# Tuning a helical minibinder against the FAD assembly factor SdhE

The target was SdhE from Alphaproteobacteria, a small protein that helps attach the FAD cofactor to succinate dehydrogenase. The binding site was largely helical and combined exposed hydrophobic side chains with a pair of adjacent, oppositely charged residues.

Target sequence: MTDDLEAARKRLSYRAHHRGTKEMDLILGPFADLFLPGYDATKLARFEAVLDQSDADLLSWVTGQSPLGQGADIELLGEVVAFAHKGLAK

Starting binder, 94 residues: PLTLPERVRRAFLRLFRRFRRARARALARGRSPASVDFRFELQLRVLVHDALHEAAEAPEPAAAEEAAGEGAARARAIIRRTYRSMKRRYDRAA

The two are predicted to dock like this:
Amino acid sequence: MTDDLEAARKRLSYRAHHRGTKEMDLILGPFADLFLPGYDATKLARFEAVLDQSDADLLSWVTGQSPLGQGADIELLGEVVAFAHKGLAK
Amino acid sequence: PLTLPERVRRAFLRLFRRFRRARARALARGRSPASVDFRFELQLRVLVHDALHEAAEAPEPAAAEEAAGEGAARARAIIRRTYRSMKRRYDRAA
């Protein structure tokens, strides 16, 4: 049970760090590093659904080109978008 | 051969020209340029990340470790200063 949860965290962290575009690697990778250790199984499943979205769609939402209301998980997508805007802000 | 800071500046100029054109197209269509500007920021983060990673790599571990460490720190400082200058230039032009 606990081992399955940690295995899921590692798998999703790997997926977050290894997208098809470096822009998304630099958003989702650090996001996963910061937040996944605190996620339970339900939240990990929600994050997996976000990772299942294409990089084109994720970038469109992150940049504001498309509204978040068209995403599957508006709340979690909103957290990712907010994180992206705080990147190399300094 | 070009130095790392020189390669970063050339890559910035390519991004700057490309994104200025994309920004002009968005404005011509009556659209906010905000998504174009943020996509430029994301590309600049990639450029800086790759440059910092390259500067941190140590080719010789034992004999040149201290000298490599000082050189890497200097290269990182130059890259960060270059990034701030380029971002200011883009923001002023926008």
């Amino acid at each position: 049970m606990t081992d399955d949860l940690e295995a899921a965290r590692k798998r999703l962290s790997y997926r977050a760090h290894h997208r098809g575009t470096k822009e998304m690697d630099l958003i989702l990778g650090p996001f996963a590093d910061l937040f996944l250790p605190g996620y339970d199984a339900t939240k990990l499943a929600r994050f997996e659904a976000v990772l299942d979205q294409s990089d084109a769609d994720l970038l469109s939402w992150v940049t504001g080109q498309s509204p978040l209301g068209q995403g599957a998980d508006i709340e979690l997508l909103g957290e990712v978008v907010a994180f992206a805007h705080k990147g190399l802000a300094k | 051969p070009l130095t790392l800071p020189e390669r970063v500046r050339r890559a910035f100029l390519r991004l700057f020209r490309r994104f200025r054109r994309a920004r002009a197209r968005a404005l011509a269509r009556g659209r906010s340029p905000a998504s174009v500007d943020f996509r430029f920021e994301l590309q600049l983060r990639v450029l800086v990340h790759d440059a910092l990673h390259e500067a941190a790599e140590a080719p010789e571990p034992a004999a040149a470790e201290e000298a490599a460490g000082e050189g890497a720190a200097r290269a990182r400082a130059i890259i960060r200063r270059t990034y701030r200058s380029m971002k200011r230039r883009y923001d002023r032009a926008a």

The binder initially engaged the site through its second helix. At one end, S35 and F38 lay against the region around target T63. In the middle, L42, Q43 and V46 surrounded target E23, while R45 reached toward target L88. At the other end, H49 met target L26 and D50 formed a salt bridge with target K22.

All structures and outcomes described here were predicted computationally, and none was measured. Each variant was compared with the parent sequence, meaning the best design up to that point. Mutations always refer to the binder.

## 1. L42V and Y83F

With L42V and Y83F in place, the binder was predicted to fall far below the parent sequence. In the parent, L42 rested against target E23 and I27, and Y83 on the third helix grazed target L88. The variant could not be placed reliably on the target. Valine may be too short to fill the space of leucine, although its effect was not separated from that of Y83F.

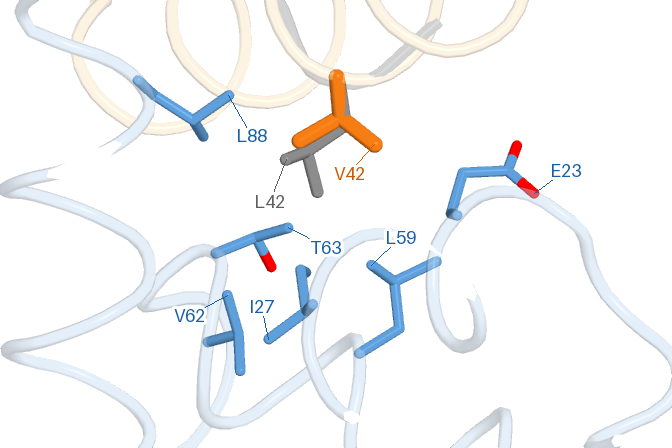
L42V among target E23, I27, L59 and L88, with the old side chain in gray, the new one in orange and target residues in blue. The close-ups each come from a single predicted structure, whose polar contacts are dashed; the text follows the consensus of the predictions, so the two can differ.

## 2. V8I, F16L, R39L and P61D

When V8I, F16L, R39L and P61D were applied, predicted binding dropped sharply. Positions 8 and 16 in the first helix and 61 in a loop had no persistent target contact before or after. On the second helix, R39 had only brushed target L59 and T63, whereas leucine settled against L59. Elsewhere, R45 lost its hydrogen bond to the backbone of target A84. That loss, the removal of positive charge or disturbed packing within the binder could each have contributed.

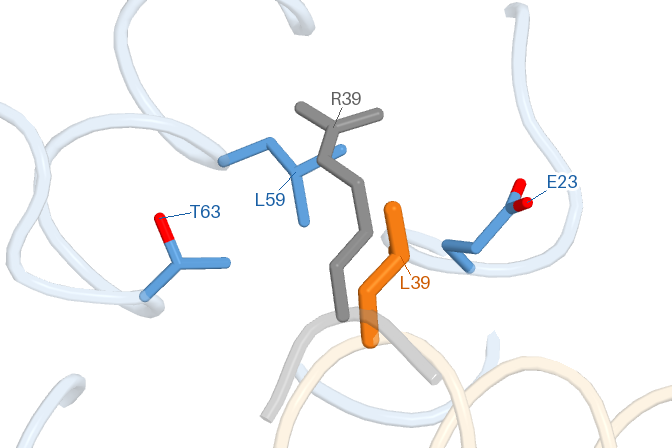
R39L beside target E23, L59 and T63.

## 3. S35P and E41K

For the variant carrying S35P and E41K, predicted affinity improved, and it became the parent sequence. Proline kept the contacts of serine with target T63 and Q65, and K41 lightly touched target L88, where glutamate had made no lasting contact. Binder F38 also gained contact with L88, and the hydrogen bond from R45 moved from the backbone of target A84 to that of G87. Proline is well suited to the start of a helix and may have steadied this end of the interface.

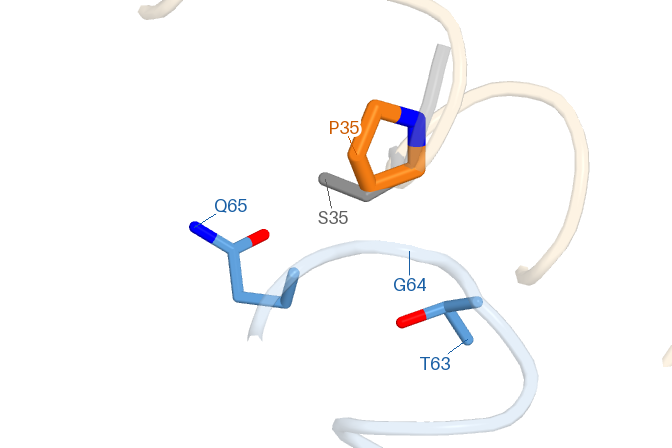
S35P beside target T63, G64 and Q65.

## 4. F38M and K87M

The predicted verdict on F38M with K87M was neutral, so the parent sequence was retained. Methionine at 38 preserved contact with target T63, H85 and L88 but gave up V62 and A84. On the third helix, K87M exchanged a hydrogen bond to the backbone of target K90 for a glancing contact with L88. An aromatic ring at 38 therefore appeared dispensable.

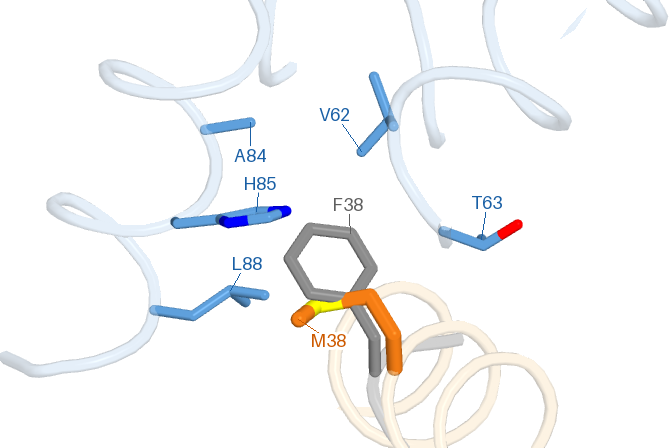
F38M among target V62, T63, A84, H85 and L88.

## 5. R39E, K41V, L42A and R45Y

With R39E, K41V, L42A and R45Y in place, the modelled binder greatly underperformed the parent sequence and had no dependable bound arrangement. In the parent, R39 now formed a salt bridge with target E23, K41 skimmed target L88, L42 lay against target E23, I27 and L88, and R45 bonded to the backbone of target G87. Glutamate at 39 would be expected to repel E23, and alanine at 42 to leave a cavity, but the individual effects could not be distinguished.

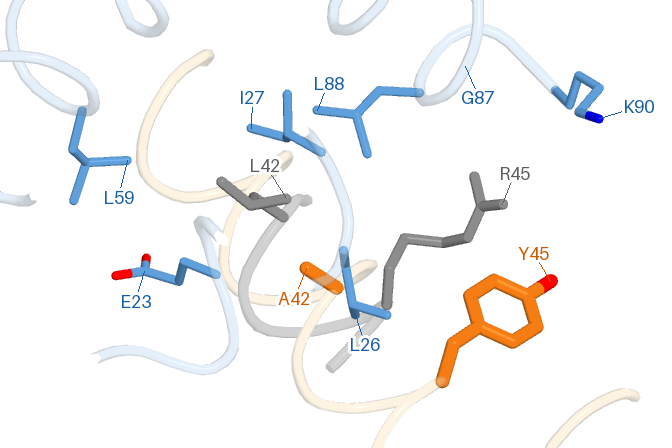
R45Y and L42A, overlaid on the parent's pose, near target E23, I27, G87 and L88.

## 6. A34Y and F38L

When A34Y and F38L were introduced, predicted binding went down. A34, early in the second helix, had only grazed target T63, while tyrosine reached target H85. Leucine at 38 kept target T63 and H85 but lost V62, A84 and L88. The tyrosine may have failed to offset these losses, or its bulk may itself have been unwelcome.

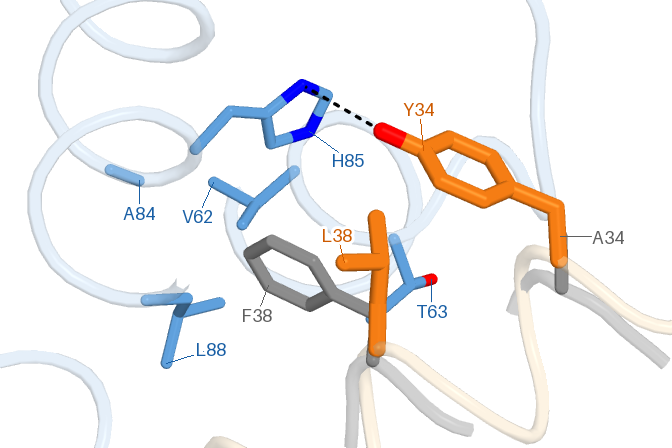
F38L and A34Y near target V62, T63, A84, H85 and L88.

## 7. P35N and V46E

For the P35N and V46E variant, computed affinity declined steeply, and the binder's position became uncertain. V46 had nestled against target K22, E23 and L26, so a glutamate there would plausibly be partly buried beside the like charge of E23. Asparagine at 35 also removed the rigid ring that had met target T63 and Q65.

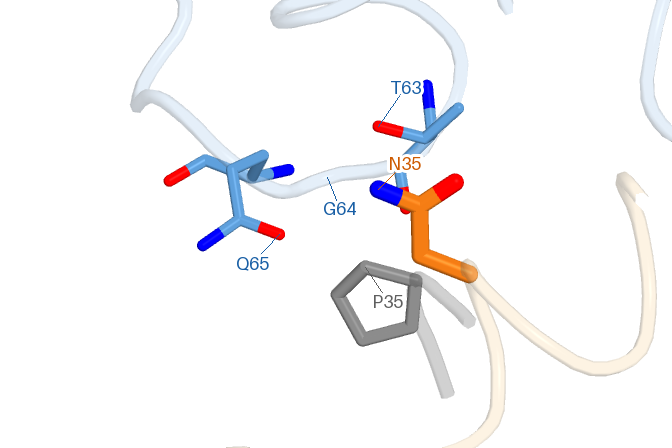
P35N, overlaid on the parent's pose, beside target T63, G64 and Q65.

## 8. L42E and Q43L

The predicted verdict on L42E with Q43L was strongly unfavorable, and no reliable complex emerged. L42E put a charge where leucine had met the hydrophobic target residues I27 and L88, close to the acidic E23. Q43L removed the amide that had hydrogen bonded to E23. Either mismatch might have been enough.

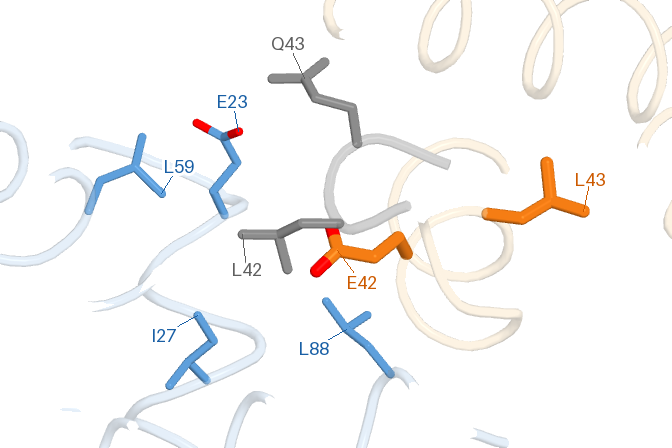
L42E and Q43L, overlaid on the parent's pose, near target E23, I27, L59 and L88.

## 9. K41L and Q43D

With K41L and Q43D in place, the binder was predicted to perform far worse than the parent sequence, with no well-defined binding mode. K41 had made only marginal contact with target L88, so Q43D seemed the likelier cause. Aspartate is shorter than glutamine, cannot ordinarily donate a hydrogen bond, and would confront target E23 with another negative charge.

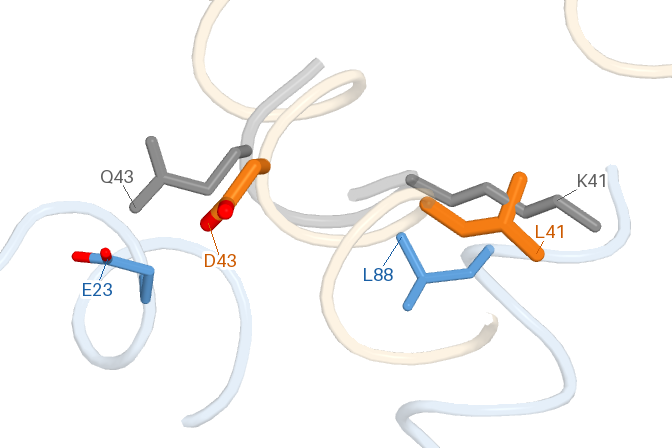
Q43D and K41L with target E23 and L88.

## 10. F38M and H49R

When F38M and H49R were applied, predicted binding stayed essentially flat, and the parent sequence was kept. Methionine again held target T63, H85 and L88 while releasing V62 and A84. Arginine at 49 lay against target L26 as histidine had, suggesting that its aliphatic stem could substitute for the ring.

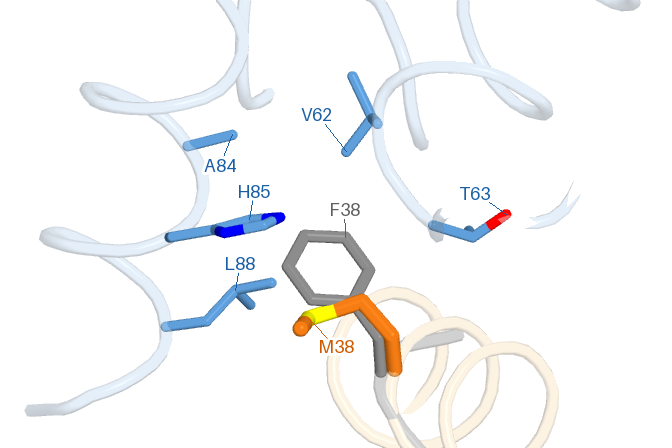
F38M with target V62, T63, A84, H85 and L88.

## 11. F38I, H49R, A63G and Y83R

For the variant combining F38I, H49R, A63G and Y83R, predicted affinity improved, and all four mutations were carried forward. Isoleucine at 38 retained only target T63, R49 remained against target L26, and binder loop position 63 stayed out of contact.

The new interactions arose on the third helix. Whereas Y83 had scarcely reached target K90, arginine hydrogen bonded to its backbone. Binder K87 shifted its own bond from that backbone to the backbone of target A89, and settled against both residues. This added anchorage may have outweighed the contacts lost at 38, although no mutation was tested alone.

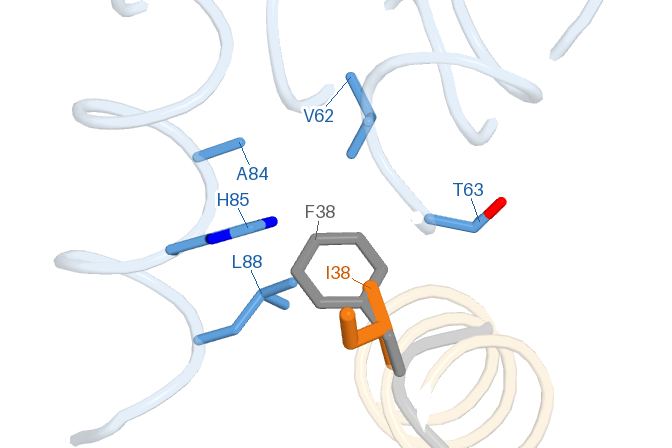
F38I among target V62, T63, A84, H85 and L88.

## 12. A34I, P35E, I38F and R45K

The predicted verdict on A34I, P35E, I38F and R45K together was strongly unfavorable, leaving no trustworthy placement. In the parent, positions 34, 35 and 38 all lay near target T63, and R45 bonded to the backbone of target G87. Phenylalanine had been accommodated at 38 earlier, so replacing the proline with an acid, crowding around T63 or shortening residue 45 seemed more plausible explanations than the ring alone.

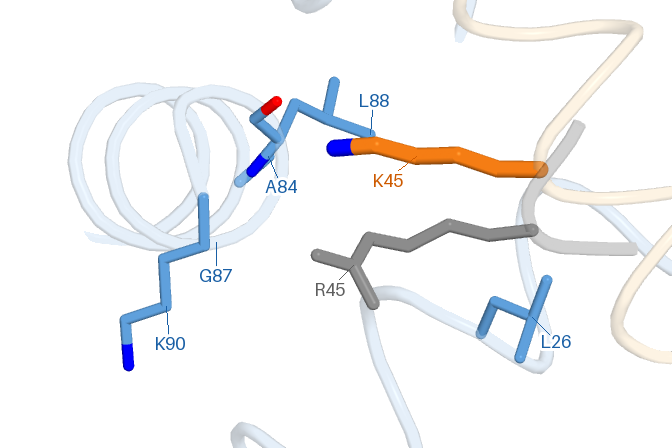
R45K, overlaid on the parent's pose, near target L26, G87, L88 and K90.

## 13. F12M and F19M

With F12M and F19M in place, the modelled binder fell far short of the parent sequence and could not be positioned with confidence. Neither phenylalanine, both in the first helix, had made sustained contact with the target, so the interface did not explain the result. The rings may instead have braced the binder's own fold.

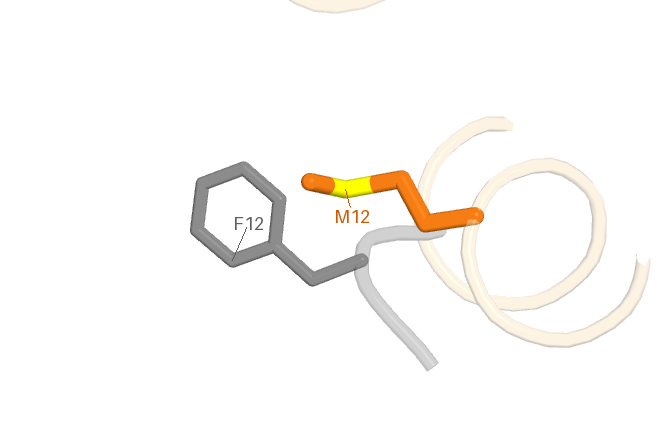
F12M, overlaid on the parent's pose, with no target residue near enough to be drawn.

## 14. I38V and V48E

When I38V and V48E were introduced, predicted binding went up, and this variant became the parent sequence. Although smaller than isoleucine, valine contacted target V62 as well as T63, and binder R45 gained contact with target L26. The second helix may thus have seated more closely. Position 48 on that helix had no lasting target contact in either form, but an indirect benefit from the glutamate could not be excluded.

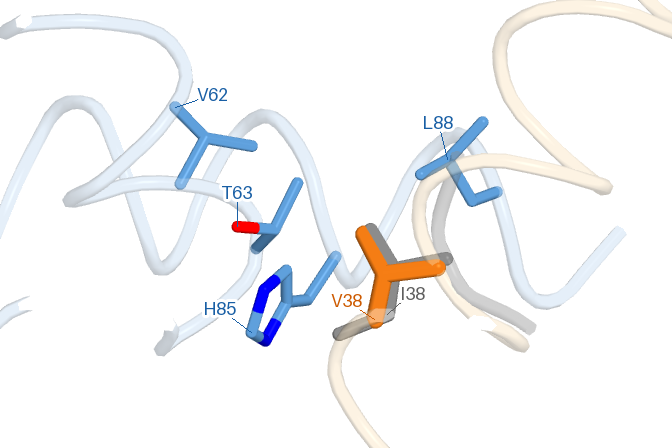
I38V near target V62, T63, H85 and L88.

## 15. R39I and R83D

For the R39I and R83D variant, predicted affinity declined sharply. Isoleucine at 39 kept target T63 but lost L59 and the salt bridge to E23. Aspartate at 83 lost the hydrogen bond to the backbone of target K90, and binder K87 no longer rested against target A89 and K90. A new bond from R45 to the backbone of target L88 apparently could not compensate for removing these long, positively charged donors.

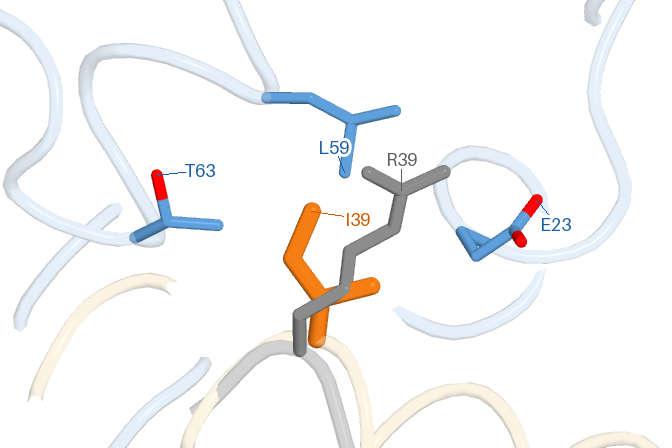
R39I beside target E23, L59 and T63.

## 16. R45W and D50F

The predicted verdict on R45W with D50F was strongly unfavorable. Tryptophan leaned on target K90 but lost the arginine's contact with target L26 and its hydrogen bonds to the backbone of G87 and K90. Phenylalanine at 50 still touched target K22 but could not form the salt bridge. Aromatic bulk seemed a poor replacement for these polar interactions.

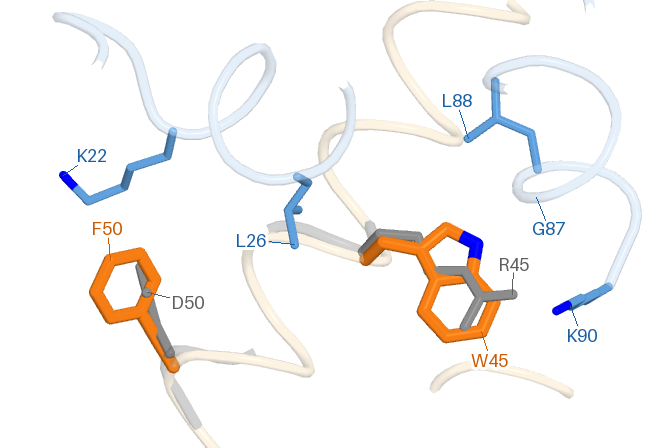
R45W and D50F with target K22, L26, G87, L88 and K90.

## 17. R45K and L52Y

With R45K and L52Y in place, the binder was predicted roughly to match the parent sequence, which was retained. Lysine kept the hydrogen bond to the backbone of target G87, though not the interactions with L26 and K90, and binder K87 loosened from target A89 and K90. Position 52, on the second helix, remained outside the interface. A flexible cationic donor thus appeared sufficient at 45, making R45K alone an unlikely explanation for variant 12.

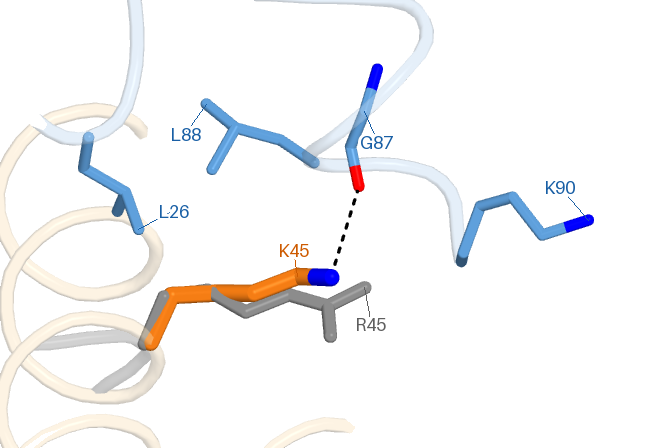
R45K near target L26, G87, L88 and K90.

## 18. P35S and R83Y

When P35S and R83Y restored two starting residues, predicted binding went down. Serine kept target T63 but lost Q65, and tyrosine merely brushed target K90 instead of bonding to its backbone. Binder R39 lost its salt bridge with target E23, while K87 traded packing against target A89 and K90 for bonds to the backbone of L88 and K90. The result supported the value of P35 and R83 as a pair, without apportioning it.

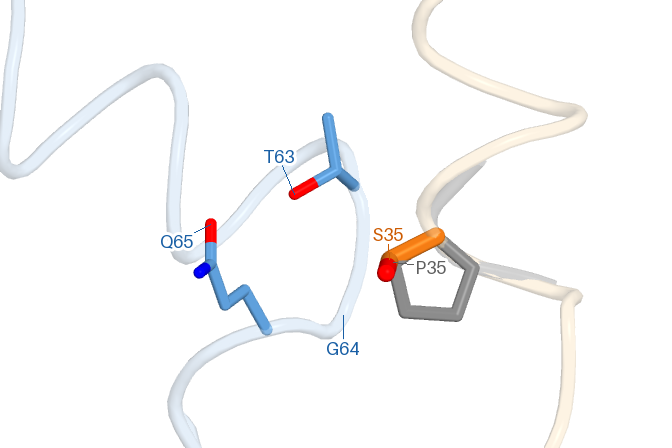
P35S beside target T63, G64 and Q65.

## The final design and what SdhE asks of a binder

The best design was variant 14, which differed from the start by S35P, F38V, E41K, V48E, H49R, A63G and Y83R. It was predicted to bind far better than the starting design, and its interface was modelled with confidence.

Final sequence: PLTLPERVRRAFLRLFRRFRRARARALARGRSPAPVDVRFKLQLRVLERDALHEAAEAPEPAGAEEAAGEGAARARAIIRRTRRSMKRRYDRAA

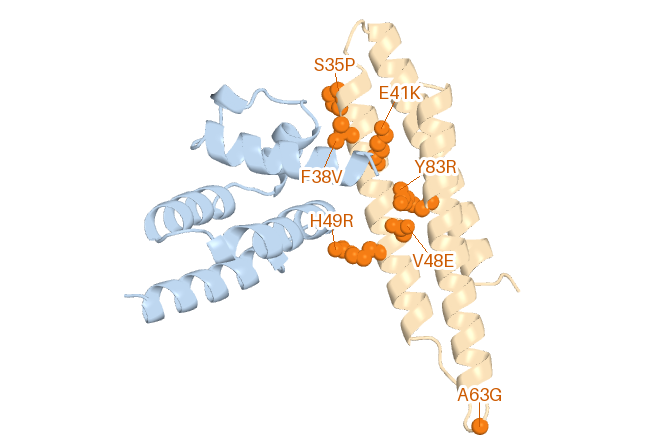
The whole final complex, with the target in pale blue, the binder in pale orange and side chains that differ from the start as orange spheres.

The predictions favored a second helix with a hydrophobic center: leucine at 42 against target I27 and L88, and valine at 46 against target K22 and E23. Near target T63 they favored proline at 35 and a compact, beta-branched residue at 38, although phenylalanine and methionine were also accommodated at the latter.

Around this center, they favored matched polar partners: arginine at 39 and glutamine at 43 for target E23, and aspartate at 50 for target K22. Long cationic side chains at 45, 83 and 87 suited the target's C-terminal backbone. Lysine at 41 lay against target L88, and either histidine or arginine at 49 covered target L26.

The predictions disfavored variants that placed acids at 39, 42, 43 or 46, shortened L42, replaced R39 with a hydrophobic residue, put aromatic rings at 45 or 50, or removed phenylalanines from the first helix. Because every variant carried several mutations, these preferences remain inferences from combinations of changes.